Biochemist: The target is the VapC45 PIN like domain-containing protein from Cytophagales, with this sequence: MPILLLDENLPKKLKYRFGEGYDVTTVPERGWSSLKNGELLKAMHDAGIEFLITADKNLSYQQNYQKLGIKLIVLNTVDNQYEFVLPFVPKIKALFGQDIIQDYNWIDL

The starting minibinder is: DEDEDEDDEDDEEDAREDAFLIAIAELVKSFARSVSDVSDDVLDELLRRAREAIRAAGLDEKFAIKVERIIRKMFKQEAEELRRRRRRRRRR

Here is the predicted structure of the unmutated complex.
Amino acid sequence: MPILLLDENLPKKLKYRFGEGYDVTTVPERGWSSLKNGELLKAMHDAGIEFLITADKNLSYQQNYQKLGIKLIVLNTVDNQYEFVLPFVPKIKALFGQDIIQDYNWIDL
Amino acid sequence: DEDEDEDDEDDEEDAREDAFLIAIAELVKSFARSVSDVSDDVLDELLRRAREAIRAAGLDEKFAIKVERIIRKMFKQEAEELRRRRRRRRRR
Repeated sequence: MPILLLDENLPKKLKYRFGEGYDVTTVPERGWSSLKNGELLKAMHDAGIEFLITADKNLSYQQNYQKLGIKLIVLNTVDNQYEFVLPFVPKIKALFGQDIIQDYNWIDL
Repeated sequence: DEDEDEDDEDDEEDAREDAFLIAIAELVKSFARSVSDVSDDVLDELLRRAREAIRAAGLDEKFAIKVERIIRKMFKQEAEELRRRRRRRRRR
């Protein structure tokens, strides 16, 4: 069962829309809101959380997420409000139907 | 959940709204990709169809206003991405 972390700027209500088979948590829920991106990735590694869902399109260029065993799920959303990101949930879940998930995953609408 | 004491009818309406939002996003994507030029006329038709579907589903006016705003933003993004892809194809 994958453990998914929702980045701080994504709506927390989204965690309740994945259904069974997913363990979804958020940056604020973990007390990680003050962590910079590199510190966040290290905290994820230490906690055994492999997947970060984010709208930050620049994170992959600036952070060594692959060495920490973290996979990025980057949403190409026009707006971070719930109504705009909700349609991405089925597309995120589709990644976990694949045998192999890439280290970097760009999700278009 | 955000509300502690919602009844079953409110839960059912939330589920219908979420399903509608997901379907709308797919419709916007499909419309933008099916036309040679992503224009205001295409957007106007999409908005008209969305308003009719919302009314037929019995969803309220607050939701309709929200959906219209969503459609406009998503459609604009799809139009910009299509233009960007066409410029990339022409660079050699």

Structural biologist: Every structure and outcome here is a prediction, with no affinity measurement behind it.

Biochemist: How does Glu6Asp/Ala53Arg/Ile70Val fare?

Structural biologist: It scores above the start and becomes the baseline. Binder positions 6, in a loop, and 53, in the second helix, make no lasting target contact. Val70, in the third helix, rests against target Glu83 and Phe84 as isoleucine did, while the salt bridge to Glu83 passes from binder Lys66 to Arg69. These contacts don't reveal which mutation helps.

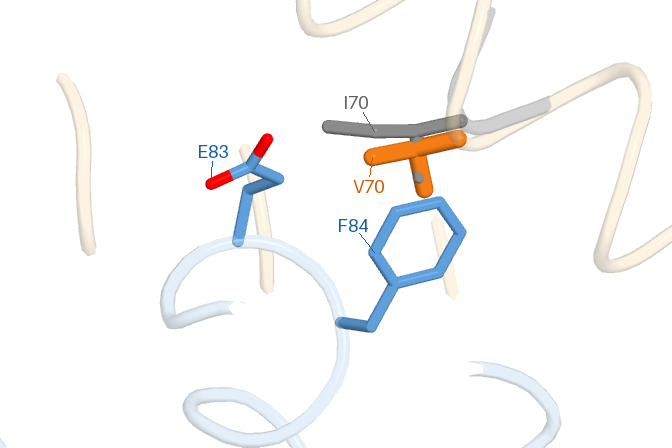
Ile70Val beside target Glu83 and Phe84, with the old side chain gray, the new one orange and target residues blue. These views use one predicted model apiece and draw its polar contacts as dashes; a bond that most other predictions lack is treated as absent in the text.

Biochemist: What about Gln77Phe, further along the third helix?

Structural biologist: This scores above the baseline and is carried forward. Glutamine touched only target Val78, whereas phenylalanine lies across Asn76, Thr77 and Val78, so the broad ring probably covers that loop better. Binder Lys66 also takes the Glu83 bridge back from Arg69.

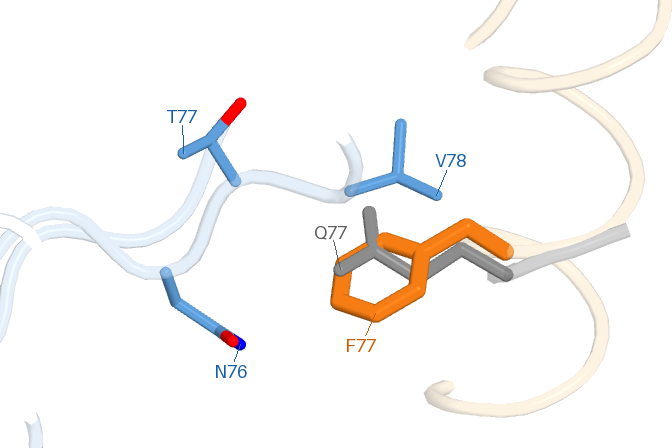
Gln77Phe with target Asn76, Thr77 and Val78.

Biochemist: And Glu26His, in the first helix?

Structural biologist: It scores level with the baseline, which stays. The glutamate paired with target Lys91, and histidine finds no regular partner. That salt bridge appears dispensable, as exposed ones often are.

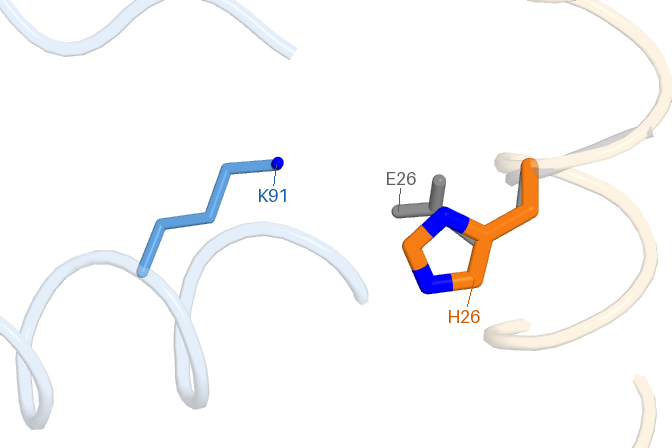
Glu26His with target Lys91.

Biochemist: What comes of Glu4Trp/Glu9Val/Met74Leu?

Structural biologist: The result is about even, so none of it is kept. Binder loop positions 4 and 9 stay clear of the target. In the third helix, Met74 touched target Phe84 and Leu109; the shorter leucine reaches only Leu109. Binder Ile22 picks up target Pro87, which may compensate.

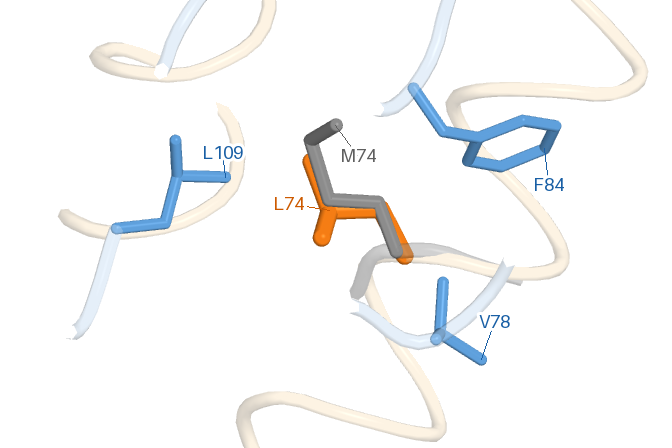
Met74Leu with target Val78, Phe84 and Leu109.

Biochemist: And with Glu4Asp/Glu9Val/Met74Asn?

Structural biologist: That ties with the baseline too, and is set aside. Asparagine makes the same trade, holding target Leu109 and giving up Phe84. Even a small polar side chain seems acceptable at binder position 74.

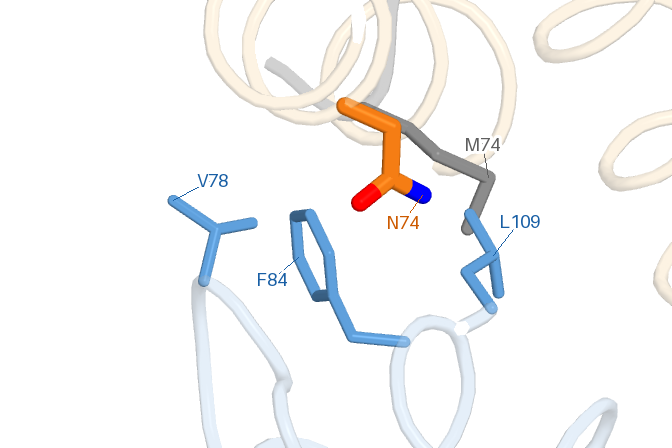
Met74Asn with target Val78, Phe84 and Leu109.

Biochemist: Where does Asp6Glu/Asp7Val/Ile22Gly land?

Structural biologist: Roughly level, leaving the baseline in place. The loop mutations touch nothing, but glycine removes the first helix's Ile22 contacts with target Leu86 and Pro90, and the binder shifts. Binder Glu17 takes over from Asp18 in pairing with target Arg17 and hydrogen bonding to Tyr82, while binder Phe20 meets target Glu83. The rearrangement may offset the lost packing.

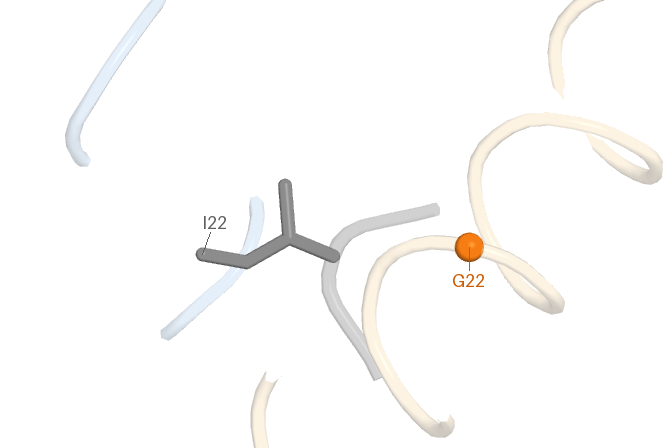
Ile22Gly, with the old binder laid onto the new pose and no target residue near enough to draw.

Biochemist: What does Lys73Met do in the third helix?

Structural biologist: It scores about the same and isn't adopted. Lysine lay against target Val78 and Phe84 and formed a salt bridge with Asp79. Methionine touches all three without a charge, suggesting that a long side chain is enough here.

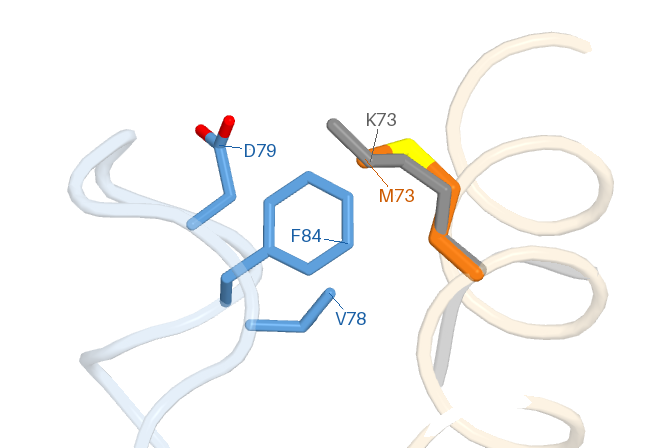
Lys73Met with target Val78, Asp79 and Phe84.

Biochemist: How about Asp14Thr/Ala25Leu/Arg69Lys?

Structural biologist: It scores far below the baseline. In the binder's first helix, Thr14 loses aspartate's salt bridge to target Lys13 and only grazes Arg17, while Leu25 keeps alanine's contact with target Pro87 but not Leu109. Binder Lys69 lacks arginine's hydrogen bond to target Gln81, and binder Phe77 slips off target Asn76. Extra bulk at 25 may push the surfaces apart, though the lost polar contacts could matter as much.

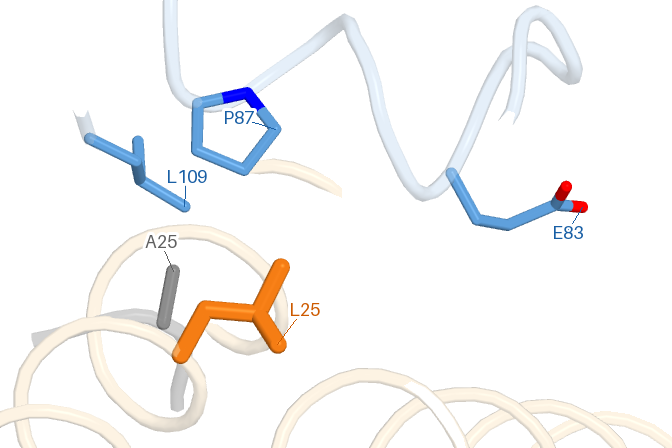
Ala25Leu with target Glu83, Pro87 and Leu109.

Biochemist: What happens with Glu4Leu/Lys29Leu/Arg85Gln?

Structural biologist: This one falls far below the baseline. Binder Lys29, in the first helix, hydrogen bonded to the backbone of target Leu109. Leucine still packs there but cannot make that bond, which binder Arg33 now supplies. In the third helix, Gln85 loses arginine's salt bridge to target Asp108; position 4 remains uninvolved. The target's acidic C-terminal end may favor positive neighbors, but neither lost charge is tested alone.

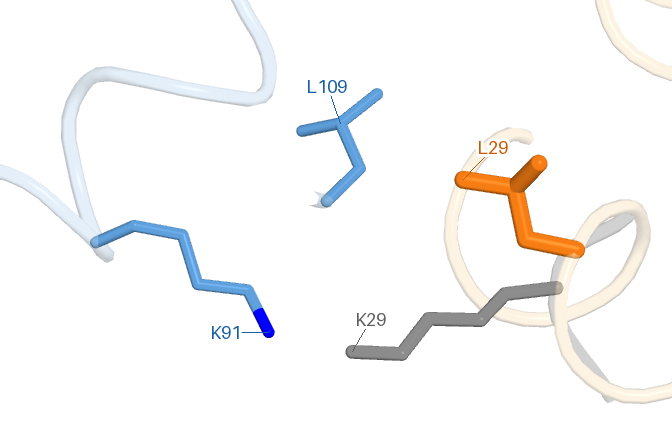
Lys29Leu with target Lys91 and Leu109.

Biochemist: And Glu4Ser/Asp18Tyr/Glu26Trp?

Structural biologist: It ends up far below the baseline. Binder Tyr18, in the first helix, leans on target Arg17 and Leu86 but loses aspartate's salt bridge to Arg17 and hydrogen bond to Tyr82. Binder Trp26 swaps its salt bridge for packing against target Pro90 and Lys91, and Ser4 touches nothing. Since histidine was tolerated at 26, I suspect the missing acid at 18, although tryptophan's bulk could contribute.

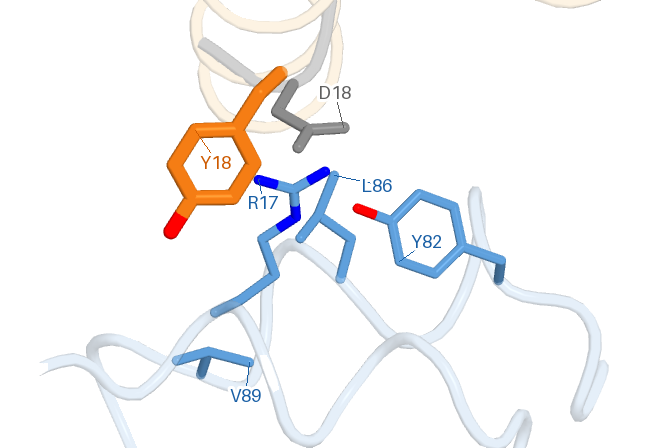
Asp18Tyr with target Arg17, Tyr82, Leu86 and Val89.

Biochemist: What is the outcome for Leu21Lys/Ala25Glu/Glu26Ile, all in the first helix?

Structural biologist: It scores far below the baseline, and the binder cannot be placed reliably. Previously, binder Leu21 sat against target Glu83 and Leu86, Ala25 against Pro87 and Leu109, and Glu26 paired with Lys91. Putting two charges onto that largely nonpolar patch is a plausible cause, since burying them costs hydration.

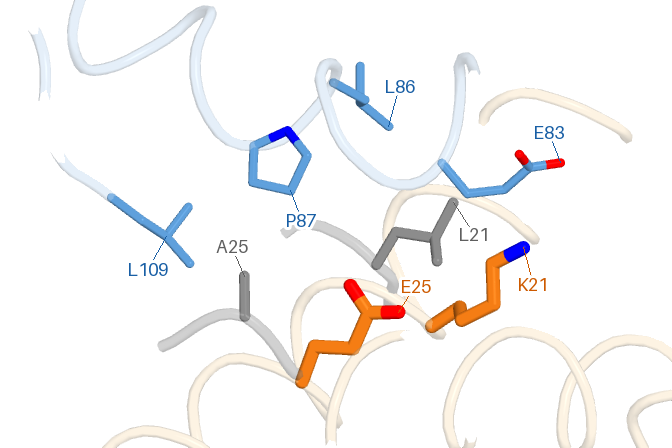
Ala25Glu and Leu21Lys laid onto the earlier design's pose, with target Glu83, Leu86, Pro87 and Leu109.

Biochemist: How does Leu21His/Met74Glu/Phe77Leu compare?

Structural biologist: Far below the baseline, with no dependable docking either. It replaces the binder's leucine against target Leu86, puts an acid where methionine met target Phe84 and Leu109, and removes the ring on the target's loop. Weakening both helices' packing together may be too much, but there are no new contacts to judge by.

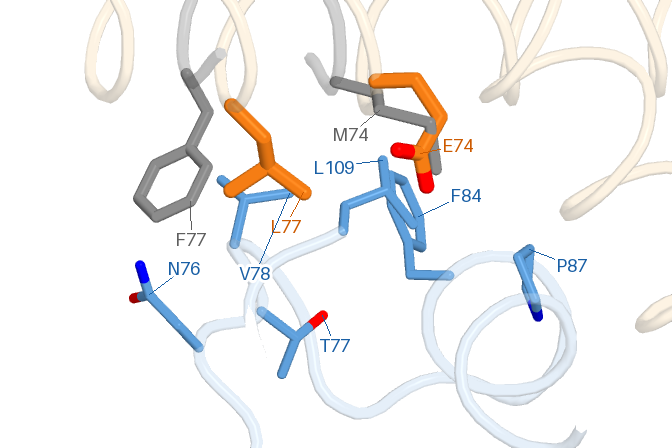
Phe77Leu and Met74Glu laid onto the earlier design's pose, with target Asn76, Thr77, Val78, Phe84, Pro87 and Leu109.

Biochemist: What of Leu21His/Ile22Met/Arg85Ile?

Structural biologist: That scores below the baseline. Binder His21 keeps target Glu83 but loses Leu86, while Met22 adds target Pro87 to isoleucine's contacts. Binder Ile85 cannot pair with target Asp108, and binder Lys66 leaves Glu83. The extra packing apparently fails to repay these losses, though their shares are unclear.

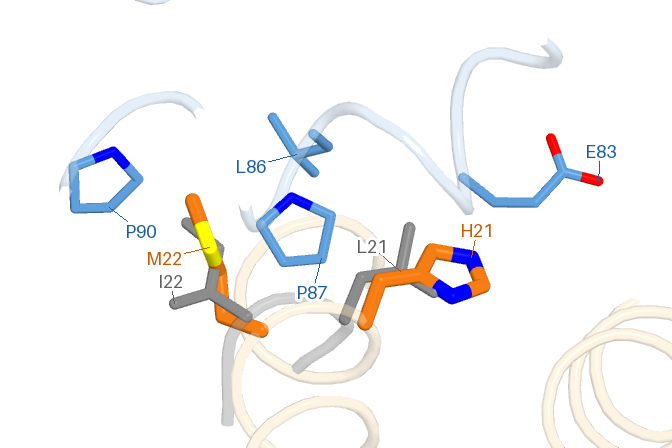
Ile22Met and Leu21His with target Glu83, Leu86, Pro87 and Pro90.

Biochemist: And Phe77Ala on its own?

Structural biologist: Alanine scores below the baseline. It touches only target Val78, as the original glutamine did, giving up Asn76 and Thr77. This supports the idea that the ring helps by spanning the loop.

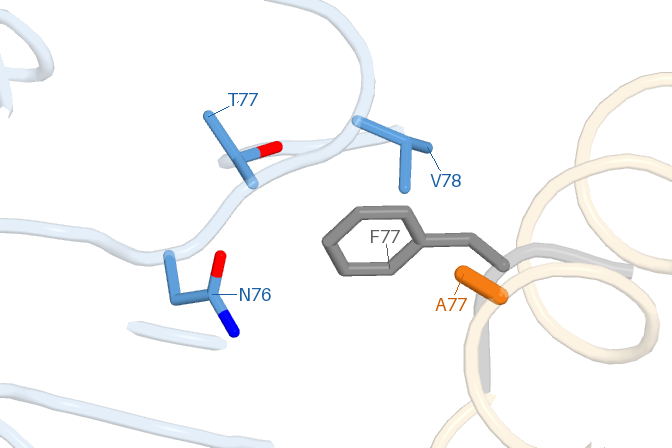
Phe77Ala with target Asn76, Thr77 and Val78.

Biochemist: Where does Asp18Leu/Arg69Leu/Phe77Asn come out?

Structural biologist: It drops far below the baseline, and its placement is uncertain. The binder loses the acid facing target Arg17 and Tyr82, the hydrogen bond donor for target Gln81, and the ring on the loop. Losing the ring probably contributes, but the blame can't be divided.

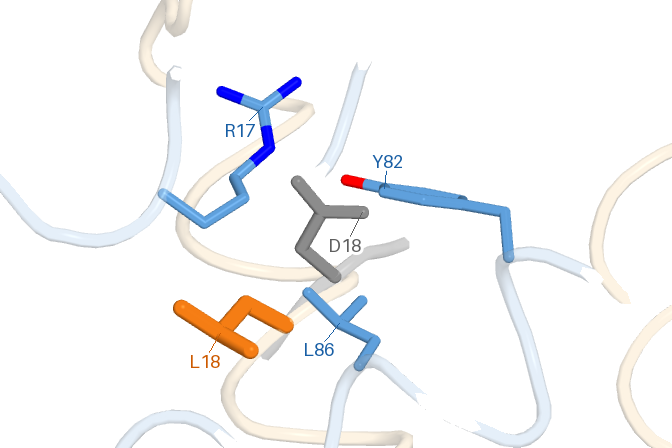
Asp18Leu with target Arg17, Tyr82 and Leu86.

Biochemist: What about Glu9Asp/Lys29Arg/Val70Tyr?

Structural biologist: It scores far below the baseline. Binder Asp9 makes no contact, Arg29 reproduces lysine's contacts, and Tyr70 still meets target Glu83 and Phe84. However, binder Ala25 and Met74 both lose target Leu109, and binder Lys66 loses its Glu83 bridge. Tyrosine may be too large for a spot that accepts valine or isoleucine, though it isn't tested alone.

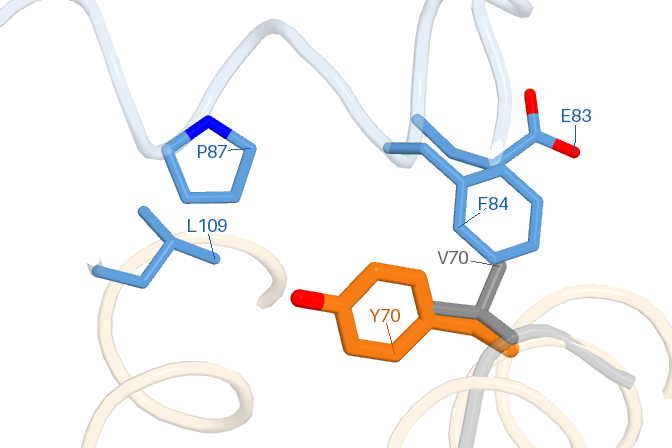
Val70Tyr with target Glu83, Phe84, Pro87 and Leu109.

Biochemist: Which design is best overall?

Structural biologist: The one carrying Glu6Asp/Ala53Arg/Ile70Val/Gln77Phe, which scores far above the start and has a confidently predicted interface: DEDEDDDDEDDEEDAREDAFLIAIAELVKSFARSVSDVSDDVLDELLRRARERIRAAGLDEKFAIKVERVIRKMFKFEAEELRRRRRRRRRR

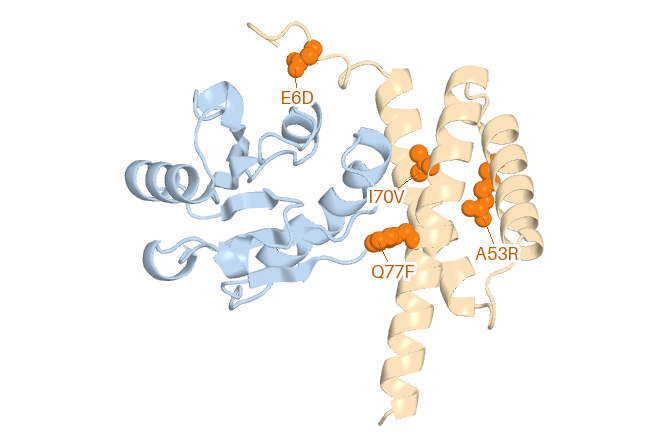
The final complex, with the target pale blue, the binder pale orange and side chains that differ from the start as orange spheres.

Biochemist: So what does this target want from a binder?

Structural biologist: The predictions favor two helices covering the nonpolar surface of target Phe84, Leu86, Pro87 and Leu109. The clearest preference is at binder position 77, where phenylalanine spanning target Asn76 to Val78 beats glutamine and alanine.

The other preferences come from combined mutations and are less certain. On the binder, they point to leucine at 21, a small residue at 25 and a compact hydrophobic one at 70. Around that core, they favor an acid facing target Arg17 and Tyr82, normally binder Asp18, and binder Arg85 facing target Asp108. Binder Asp14, Lys29 and Arg69 may also help, through target Lys13, Leu109 and Gln81 respectively.

Binder positions 22, 26, 73 and 74 tolerate the loss of some contacts, and the bridge to target Glu83 comes and goes without tracking the outcome. The changes to avoid, as modelled, are bulk at binder 25 or 70, charges on the nonpolar patch, and removing the outer salt bridges to target Arg17 or Asp108 with nothing to replace them.